The target is ribosomal-protein-serine N-acetyltransferase from Staphylococcus (the sequence may be one domain of it), and the binder is a nanobody, numbered sequentially along the chain shown.

Target sequence: MIGVIGLHYIDLTNKKTSIGYYLAENFQGKGIMTQCTDALIYYIYEELDINRIEIRMSTNNVRSRTILERLGFTQEGILRSNERIQGQFSDSYVYSFVKSRVL

Starting nanobody: QVQLQESGGGLVQAGGSLRLSCAASGSISDIVAMGWYRQAPGKQRELLASINRFGGTRYADSVKDRFTISRDNAKNTVYLQINSLKPEDTAVYYCNSLAIISPDDDKDYWGQGTQVTVSS

This is the structural model for those sequences.
Amino acid sequence: MIGVIGLHYIDLTNKKTSIGYYLAENFQGKGIMTQCTDALIYYIYEELDINRIEIRMSTNNVRSRTILERLGFTQEGILRSNERIQGQFSDSYVYSFVKSRVL
Amino acid sequence: QVQLQESGGGLVQAGGSLRLSCAASGSISDIVAMGWYRQAPGKQRELLASINRFGGTRYADSVKDRFTISRDNAKNTVYLQINSLKPEDTAVYYCNSLAIISPDDDKDYWGQGTQVTVSS
């Protein structure tokens, strides 16, 4: 399994969505995260009326964190012991991109 | 590939402002984000601001109230407005672009840098 991208929620009333990423350890650091994130932002801009995109990712994804920041996402916090991944508890970063703050 | 040309650096008094420019040329359709970094002598290069191709921006906490990144798509140029400058902002400022060059690969392109010197 290379990875999973999942929707946590879409909230049309508040115009926000939350997405989770998981990449297998041997596929981290490739351009996959960059392409997937860029494609999701494109889709949200062109096809959906969404203002806020939240991304949750395991703290084990160090390189993917840097890519999110370069793509304009801001870290909002860390969810302690948010998931169990392969039998181990893992913290999650929370990143967001907010369209309404674009000038 | 992608070529980046910075301009707008120089010497400025503390409290002053500069606008840095970064013009992109070449394979610009591959670019998914651009950003500004700086590096002071003896320190690591730090990301200050980034802008994605849809206009979304992110700022380092140290500069978020003083620096503004913007883009002119017609000129393929990214700007960094740097206000309320302090002597500790003295550094070489670098423009960067992140480009997708294949389905599994991305690449950084860097400008040569422009010096900003803030005097007291």

The structures and the binding effects described here were all computed from structural models; none was measured.

## Trial 1: position 32

The edit was V to I at position 32, in CDR1. In the starting design, which was the first current lead, V32 packed against the target's D38 and L71. The mutant was predicted to be damaging, so V32 stayed. The model did not settle on a placement for I32, so no new contacts can be read. Isoleucine is slightly larger than valine, and the space here may be too tight for it.

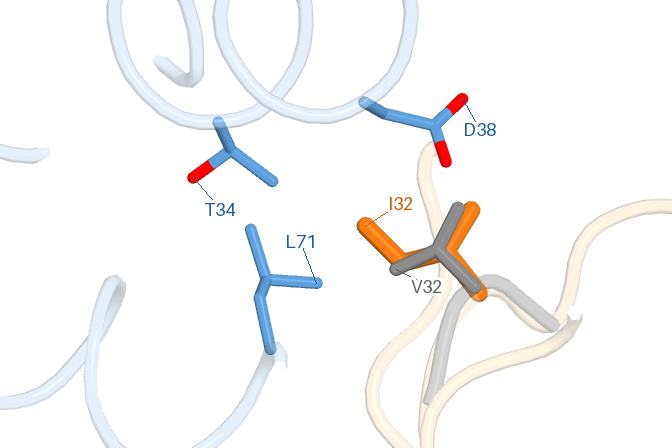
V to I at position 32, with the old side chain in gray, the new one in orange and the target's T34, D38 and L71 in blue. Here and below, any dashes link polar atoms that lie close in one sampled model; the text counts only contacts that most of the models share.

## Trial 2: position 58

The edit was R to N at position 58, at the end of CDR2. R58 lay against the target's E69, G72, F73 and T74. This mutant was predicted to be advantageous and became the current lead. N58 still packed on E69, G72 and F73, and its side chain added a hydrogen bond to the backbone of F73. Next to it, the backbone of T57 gained hydrogen bonds to G72 and T74. A shorter, uncharged polar side chain probably suited this stretch better than a long charged one.

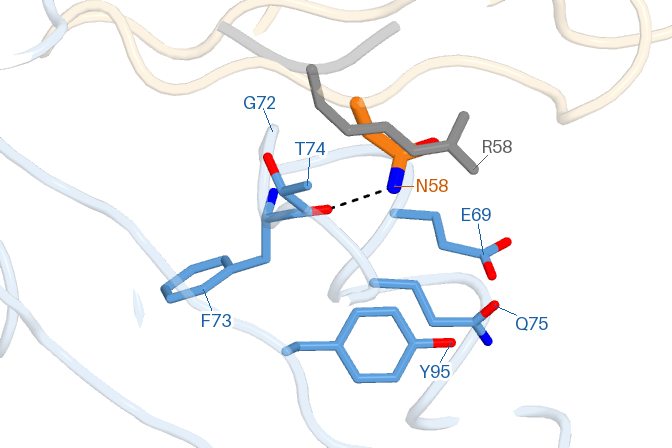
R to N at position 58, near the target's E69, G72, F73, T74, Q75 and Y95.

## Trial 3: position 50

Here the edit was S to N at position 50, at the start of CDR2. The S50 side chain hydrogen-bonded to the backbone of the target's E69 and packed on R70. By the model, the mutant was far less likely to bind, and S50 was kept. N50 had no reliable placement. Asparagine can also hydrogen-bond, so its larger size is the likelier problem.

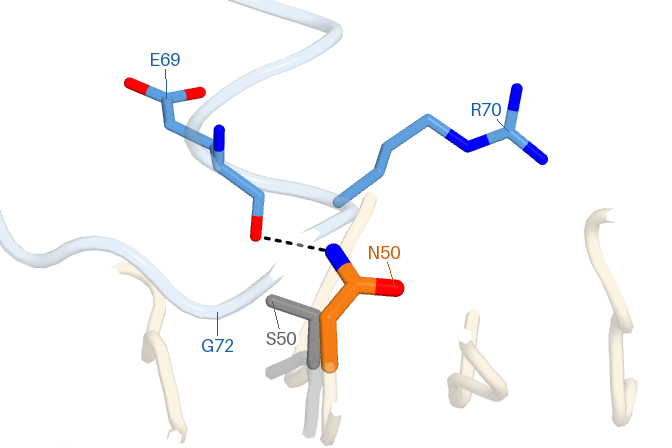
S to N at position 50, facing the target's E69, R70 and G72.

## Trial 4: position 50

The same serine, with the same contacts to E69 and R70, was changed from S to H at position 50. The model judged this damaging, though not as severely as asparagine, and the current lead did not change. H50 still packed on R70 but lost the bond to E69, which N58 now made instead. Three other contacts disappeared: A33 on L71, Y37's hydrogen bond to R70, and a backbone bond between T57 and G72. A bulky ring may have disturbed the surrounding contacts.

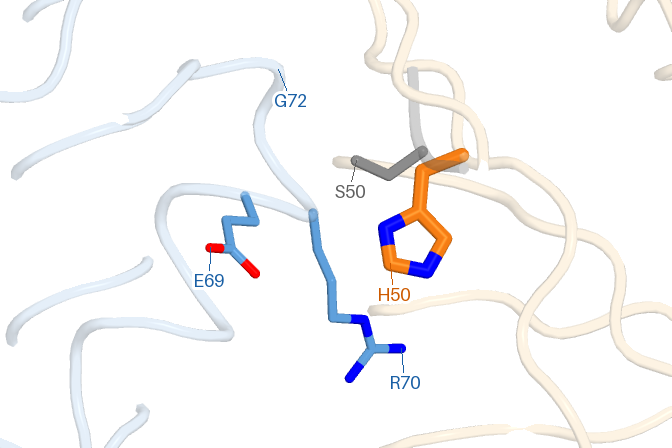
S to H at position 50, with the target's E69, R70 and G72.

## Trial 5: position 50

The next edit was S to G at position 50, which removed the side chain that had reached E69 and R70. The mutant was predicted to be strongly damaging and was not carried forward. No dependable contacts could be read for it. Glycine has no side chain to make the serine's hydrogen bond, which probably accounts for at least part of the loss.

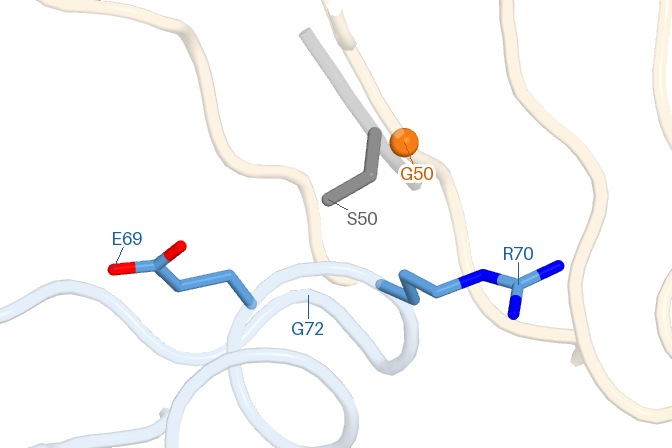
S to G at position 50, with the target's E69, R70 and G72.

## Trial 6: positions 96 and 103

Two CDR3 edits came together: N to D at position 96 and P to H at position 103. N96 had hydrogen-bonded to the target's R70, while P103 shared a backbone hydrogen bond with I32. The double mutant was less likely to bind, by the model, and neither edit was kept. This happened even though D96 formed a salt bridge with R70 and H103 hydrogen-bonded to Q35. The bond to I32 was gone, as were A33's packing on L71 and T57's backbone bonds to G72 and T74. Those losses may have outweighed the gains, but the trial cannot say which edit was responsible.

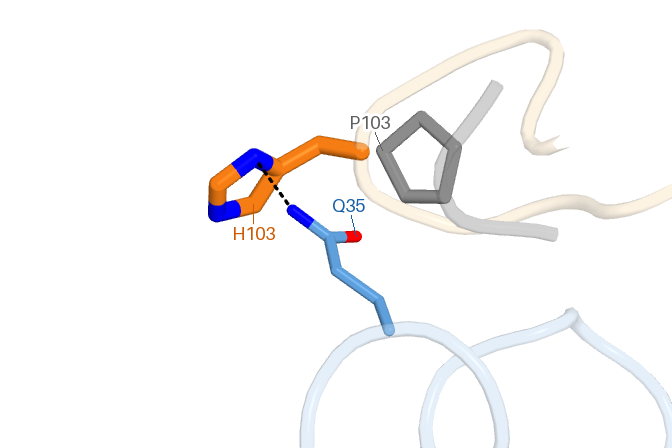
P to H at position 103, beside the target's Q35.

## Trial 7: positions 52 and 100

This mutant combined N to Y at position 52, in CDR2, with I to S at position 100, in CDR3. The N52 side chain hydrogen-bonded to the backbone of the target's L71 and packed on it; I100 lay on T34 and Q35. The pair was predicted to be strongly damaging, and the current lead stood. Neither new residue was placed with confidence. Tyrosine is much bulkier than asparagine, and serine is less greasy than isoleucine, so either edit could have contributed.

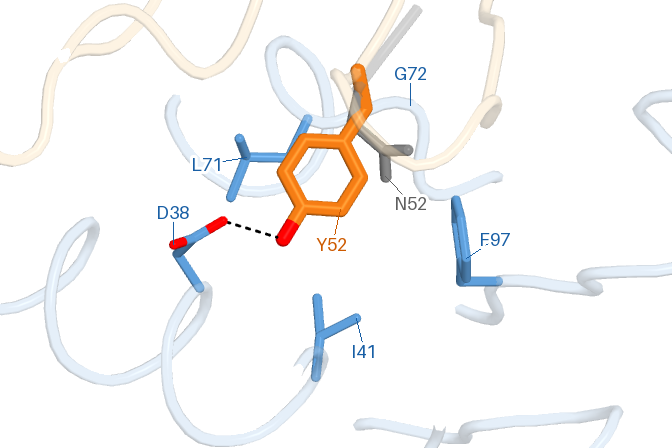
N to Y at position 52, near the target's D38, I41, L71, G72 and F97.

## Trial 8: positions 50, 52 and 53

Three neighboring CDR2 residues changed at once: S to N at position 50, N to F at position 52 and R to W at position 53. Before the edits, S50 held E69 and R70, N52 held L71, and R53 formed a salt bridge with the target's D38 while packing on it. The triple mutant was far less likely to bind, by the model, and was dropped. Its contacts could not be trusted. S to N had already been strongly damaging alone, so the other two edits cannot be judged, although tryptophan does lack the charge that paired with D38.

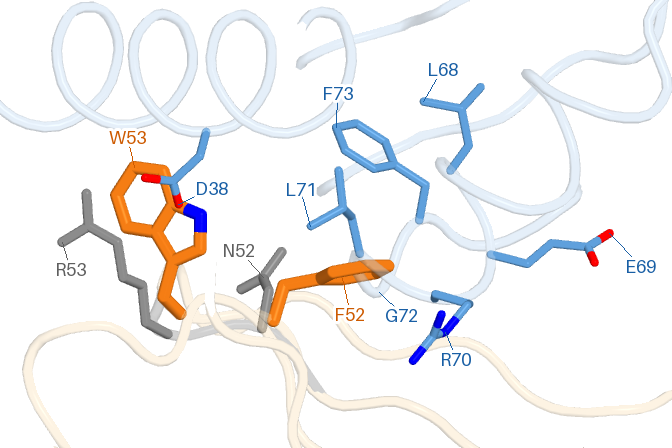
N to F at position 52 and R to W at position 53, laid onto the earlier design's placement, with the target's D38, L68, E69, R70, L71, G72 and F73.

## Trial 9: positions 33 and 57

The edits were A to W at position 33, in CDR1, and T to Y at position 57, in CDR2. A33 packed on the target's L71, and T57 used its backbone to hydrogen-bond with G72 and T74. Together they were predicted to be strongly damaging, and both were set aside. With no settled placement for either residue, the contacts do not show which one mattered. Both replacements are much bulkier than the originals.

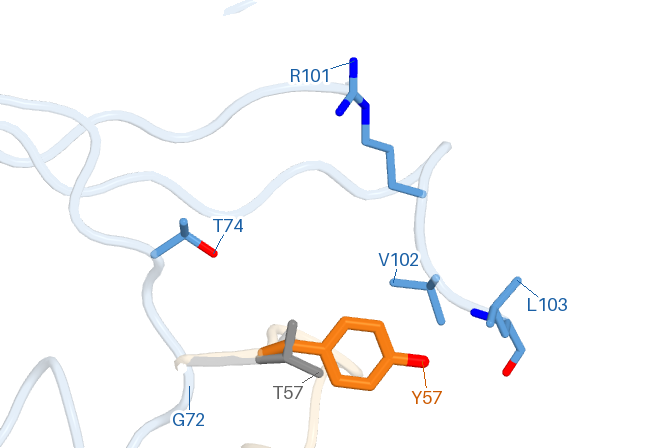
T to Y at position 57, laid onto the earlier design's placement, with the target's G72, T74, R101, V102 and L103.

## Trial 10: positions 55 and 96

This mutant paired G to P at position 55, in CDR2, with N to S at position 96, in CDR3. G55 made only slight contact with the target's V102, whereas N96 hydrogen-bonded to R70. The result was a large predicted loss, so the current lead was unchanged. The model gave no reliable contacts for the new residues. Proline is rigid where glycine is flexible, which may have strained the loop, but the effect of N to S was not separated out.

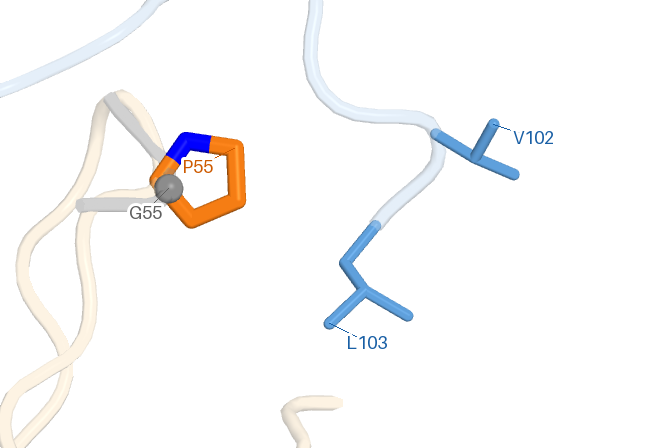
G to P at position 55, near the target's V102 and L103.

## Trial 11: positions 103 and 105

Two CDR3 edits were made: P to K at position 103 and D to L at position 105. P103 shared a backbone hydrogen bond with the target's I32, and D105 only grazed G31. The double mutant was predicted to be advantageous and became the current lead. K103 made no lasting contact, and L105 touched G31 and Q35 only lightly. Elsewhere, L47 in the framework now packed on R70, while V32 lost its contact with L71. These small shifts do not clearly explain the gain, and credit cannot be divided between the edits.

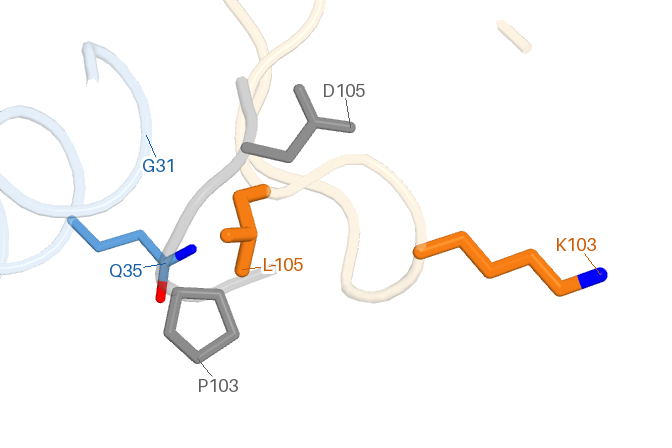
P to K at position 103 and D to L at position 105, with the old binder laid onto the new placement beside the target's G31 and Q35.

## Trial 12: position 57

The edit was T to Q at position 57, where the backbone of T57 bonded to the target's G72 and T74. The mutant was predicted to be damaging, and T57 remained. Q57 kept the same backbone bonds, so the listed contacts do not explain the drop. Its longer polar side chain added no contact of its own.

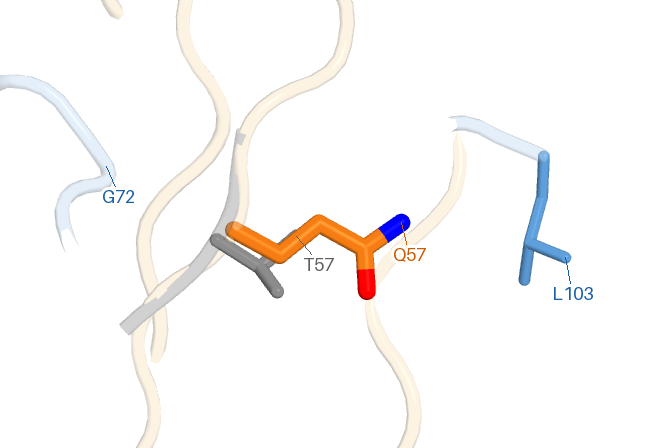
T to Q at position 57, with the target's G72 and L103.

## Trial 13: positions 52, 53 and 105

Three edits were combined: N to R at position 52, R to N at position 53 and L to F at position 105. N52 bonded to and packed on the target's L71, R53 held D38 in a salt bridge, and L105 lightly touched G31 and Q35. The model rated the mutant far less likely to bind, and none of the edits was adopted. No contacts could be assigned with confidence. Asparagine at 53 cannot replace the positive charge facing D38, a plausible part of the loss, but the three effects remain tangled.

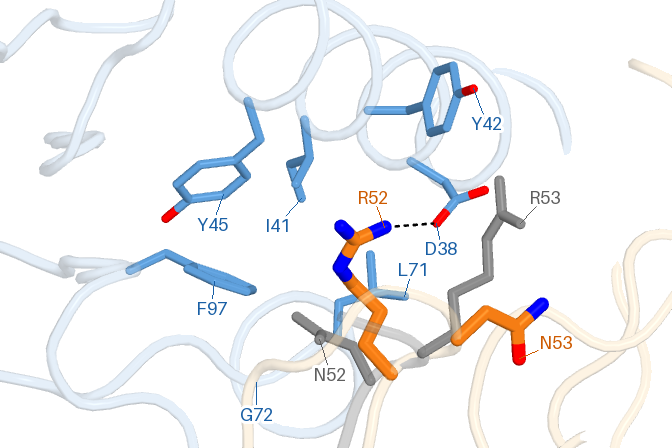
N to R at position 52 and R to N at position 53, near the target's D38, I41, Y42, Y45, L71, G72 and F97.

## Trial 14: position 57

T to Y at position 57 was now tried alone, on a lead carrying K103 and L105. T57 still offered only backbone bonds to the target's G72 and T74. The mutant was predicted to be advantageous and became the current lead. Y57 kept those bonds and packed on L103. That residue also gained packing from I51, a backbone bond with G55, and a hydrogen bond from the R71 side chain to its backbone. The aromatic ring probably gave greasy L103 a surface to rest on.

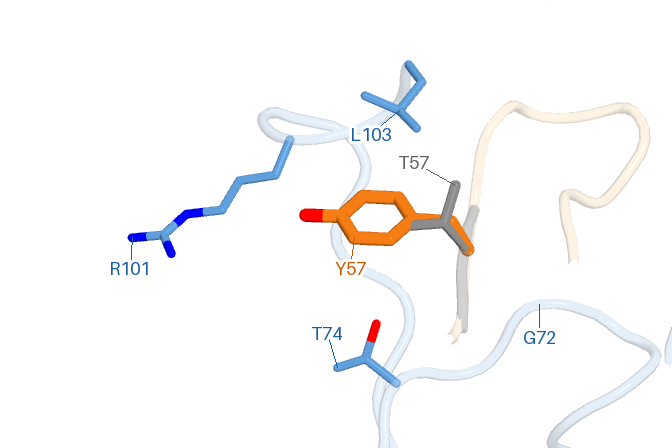
T to Y at position 57, with the target's G72, T74, R101 and L103.

## Trial 15: position 100

The edit was I to L at position 100, in CDR3, where I100 packed on the target's T34 and Q35. It was predicted to be tolerated, with essentially no change, so the current lead kept its isoleucine. L100 packed on the same two residues. The two side chains are similar in size and greasiness, which fits the neutral result.

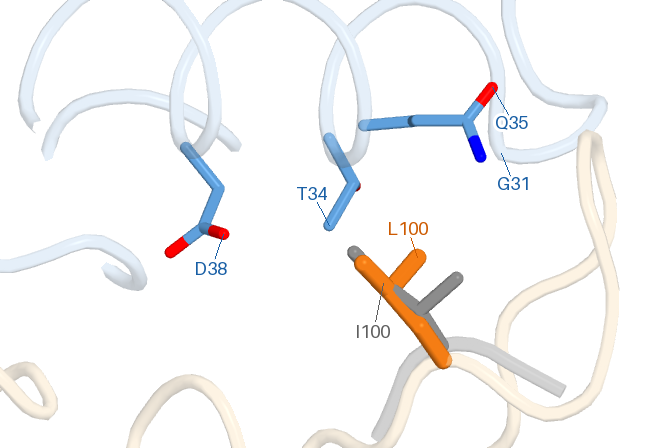
I to L at position 100, near the target's G31, T34, Q35 and D38.

## Trial 16: positions 30, 58 and 103

This mutant joined D to S at position 30, in CDR1, N to Y at position 58, in CDR2, and K to P at position 103, in CDR3, the last restoring the starting residue. D30 made no lasting contact, N58 packed on the target's E69, G72 and F73, and K103 only brushed Q35. The combination was more likely to bind, by the model, and all three edits were carried forward. Y58 packed on E69 and G72, while S30 and P103 added little directly. Other residues gained contacts: S50 bonded to the backbone of G72, Y57 made a backbone bond with T74, and D104 packed on I32. Y58's broad ring may have helped, but the edits were not tested apart.

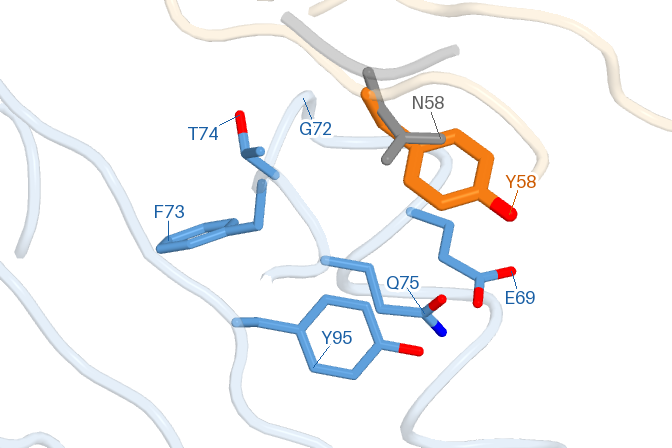
N to Y at position 58, near the target's E69, G72, F73, T74, Q75 and Y95.

## Trial 17: position 57

The edit was Y to L at position 57, where Y57 packed on the target's L103 and its backbone bonded to G72 and T74. The mutant was predicted to be damaging, and Y57 stayed. L57 kept the backbone bonds but lost the packing on L103, along with I51's packing and G55's backbone bond there. Leucine is greasy too, so the larger aromatic ring seems to be what L103 favors.

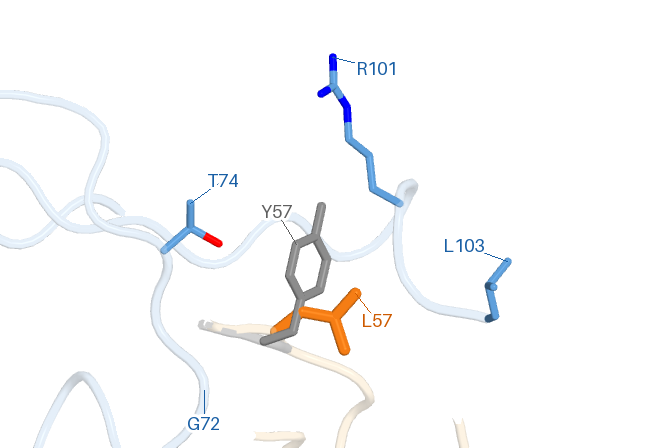
Y to L at position 57, with the target's G72, T74, R101 and L103.

## The overall best

The best design was the triple mutant from trial 16, predicted to bind far better than the start. It differs from the start by S30, Y57, Y58 and L105.

Final nanobody: QVQLQESGGGLVQAGGSLRLSCAASGSISSIVAMGWYRQAPGKQRELLASINRFGGYYYADSVKDRFTISRDNAKNTVYLQINSLKPEDTAVYYCNSLAIISPDLDKDYWGQGTQVTVSS

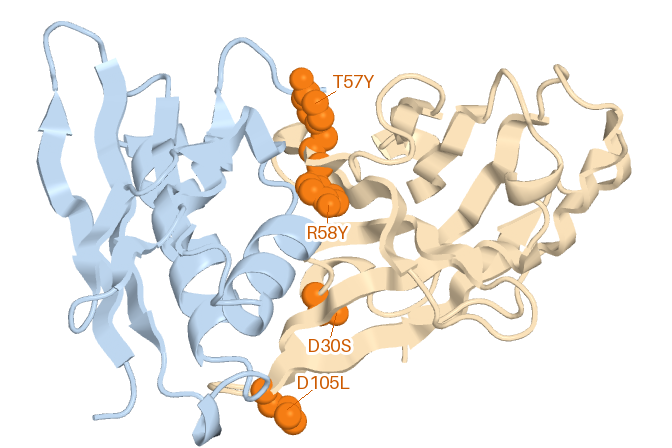
The whole final complex, with the target in pale blue, the binder in pale orange and the side chains that differ from the start as orange spheres.

## What this target wants from a binder

The predictions favor a CDR2 that fits closely along the target's E69 to T74 stretch and reaches L103. Position 50 wants a small side chain that can hydrogen-bond: serine outperformed asparagine, histidine and glycine. Position 57 wants tyrosine, whose ring packs on L103; threonine, glutamine and leucine were all predicted to be weaker on the later leads. At 58, asparagine beat arginine, and tyrosine looks promising, though it arrived with two other edits.

Keeping N52 against L71 and a positive charge at 53 facing D38 also looks wise, but their replacements were only tested in combinations. In CDR1, valine at 32 was favored over isoleucine, and A33 is best left small, since tryptophan there was part of a poor pair. In CDR3, position 100 wants a greasy side chain, either isoleucine or leucine. N96 and D108 both contact R70; changes at 96 came only in losing pairs, and D108 was never tested. Leucine at 105 came with a gain, but its own share is unknown.

What to avoid, then, is added bulk at 50, loss of its side chain, and giving up the aromatic ring at 57. Extra polar contacts are no guarantee either: the mutant with a new salt bridge to R70 was still predicted to be worse.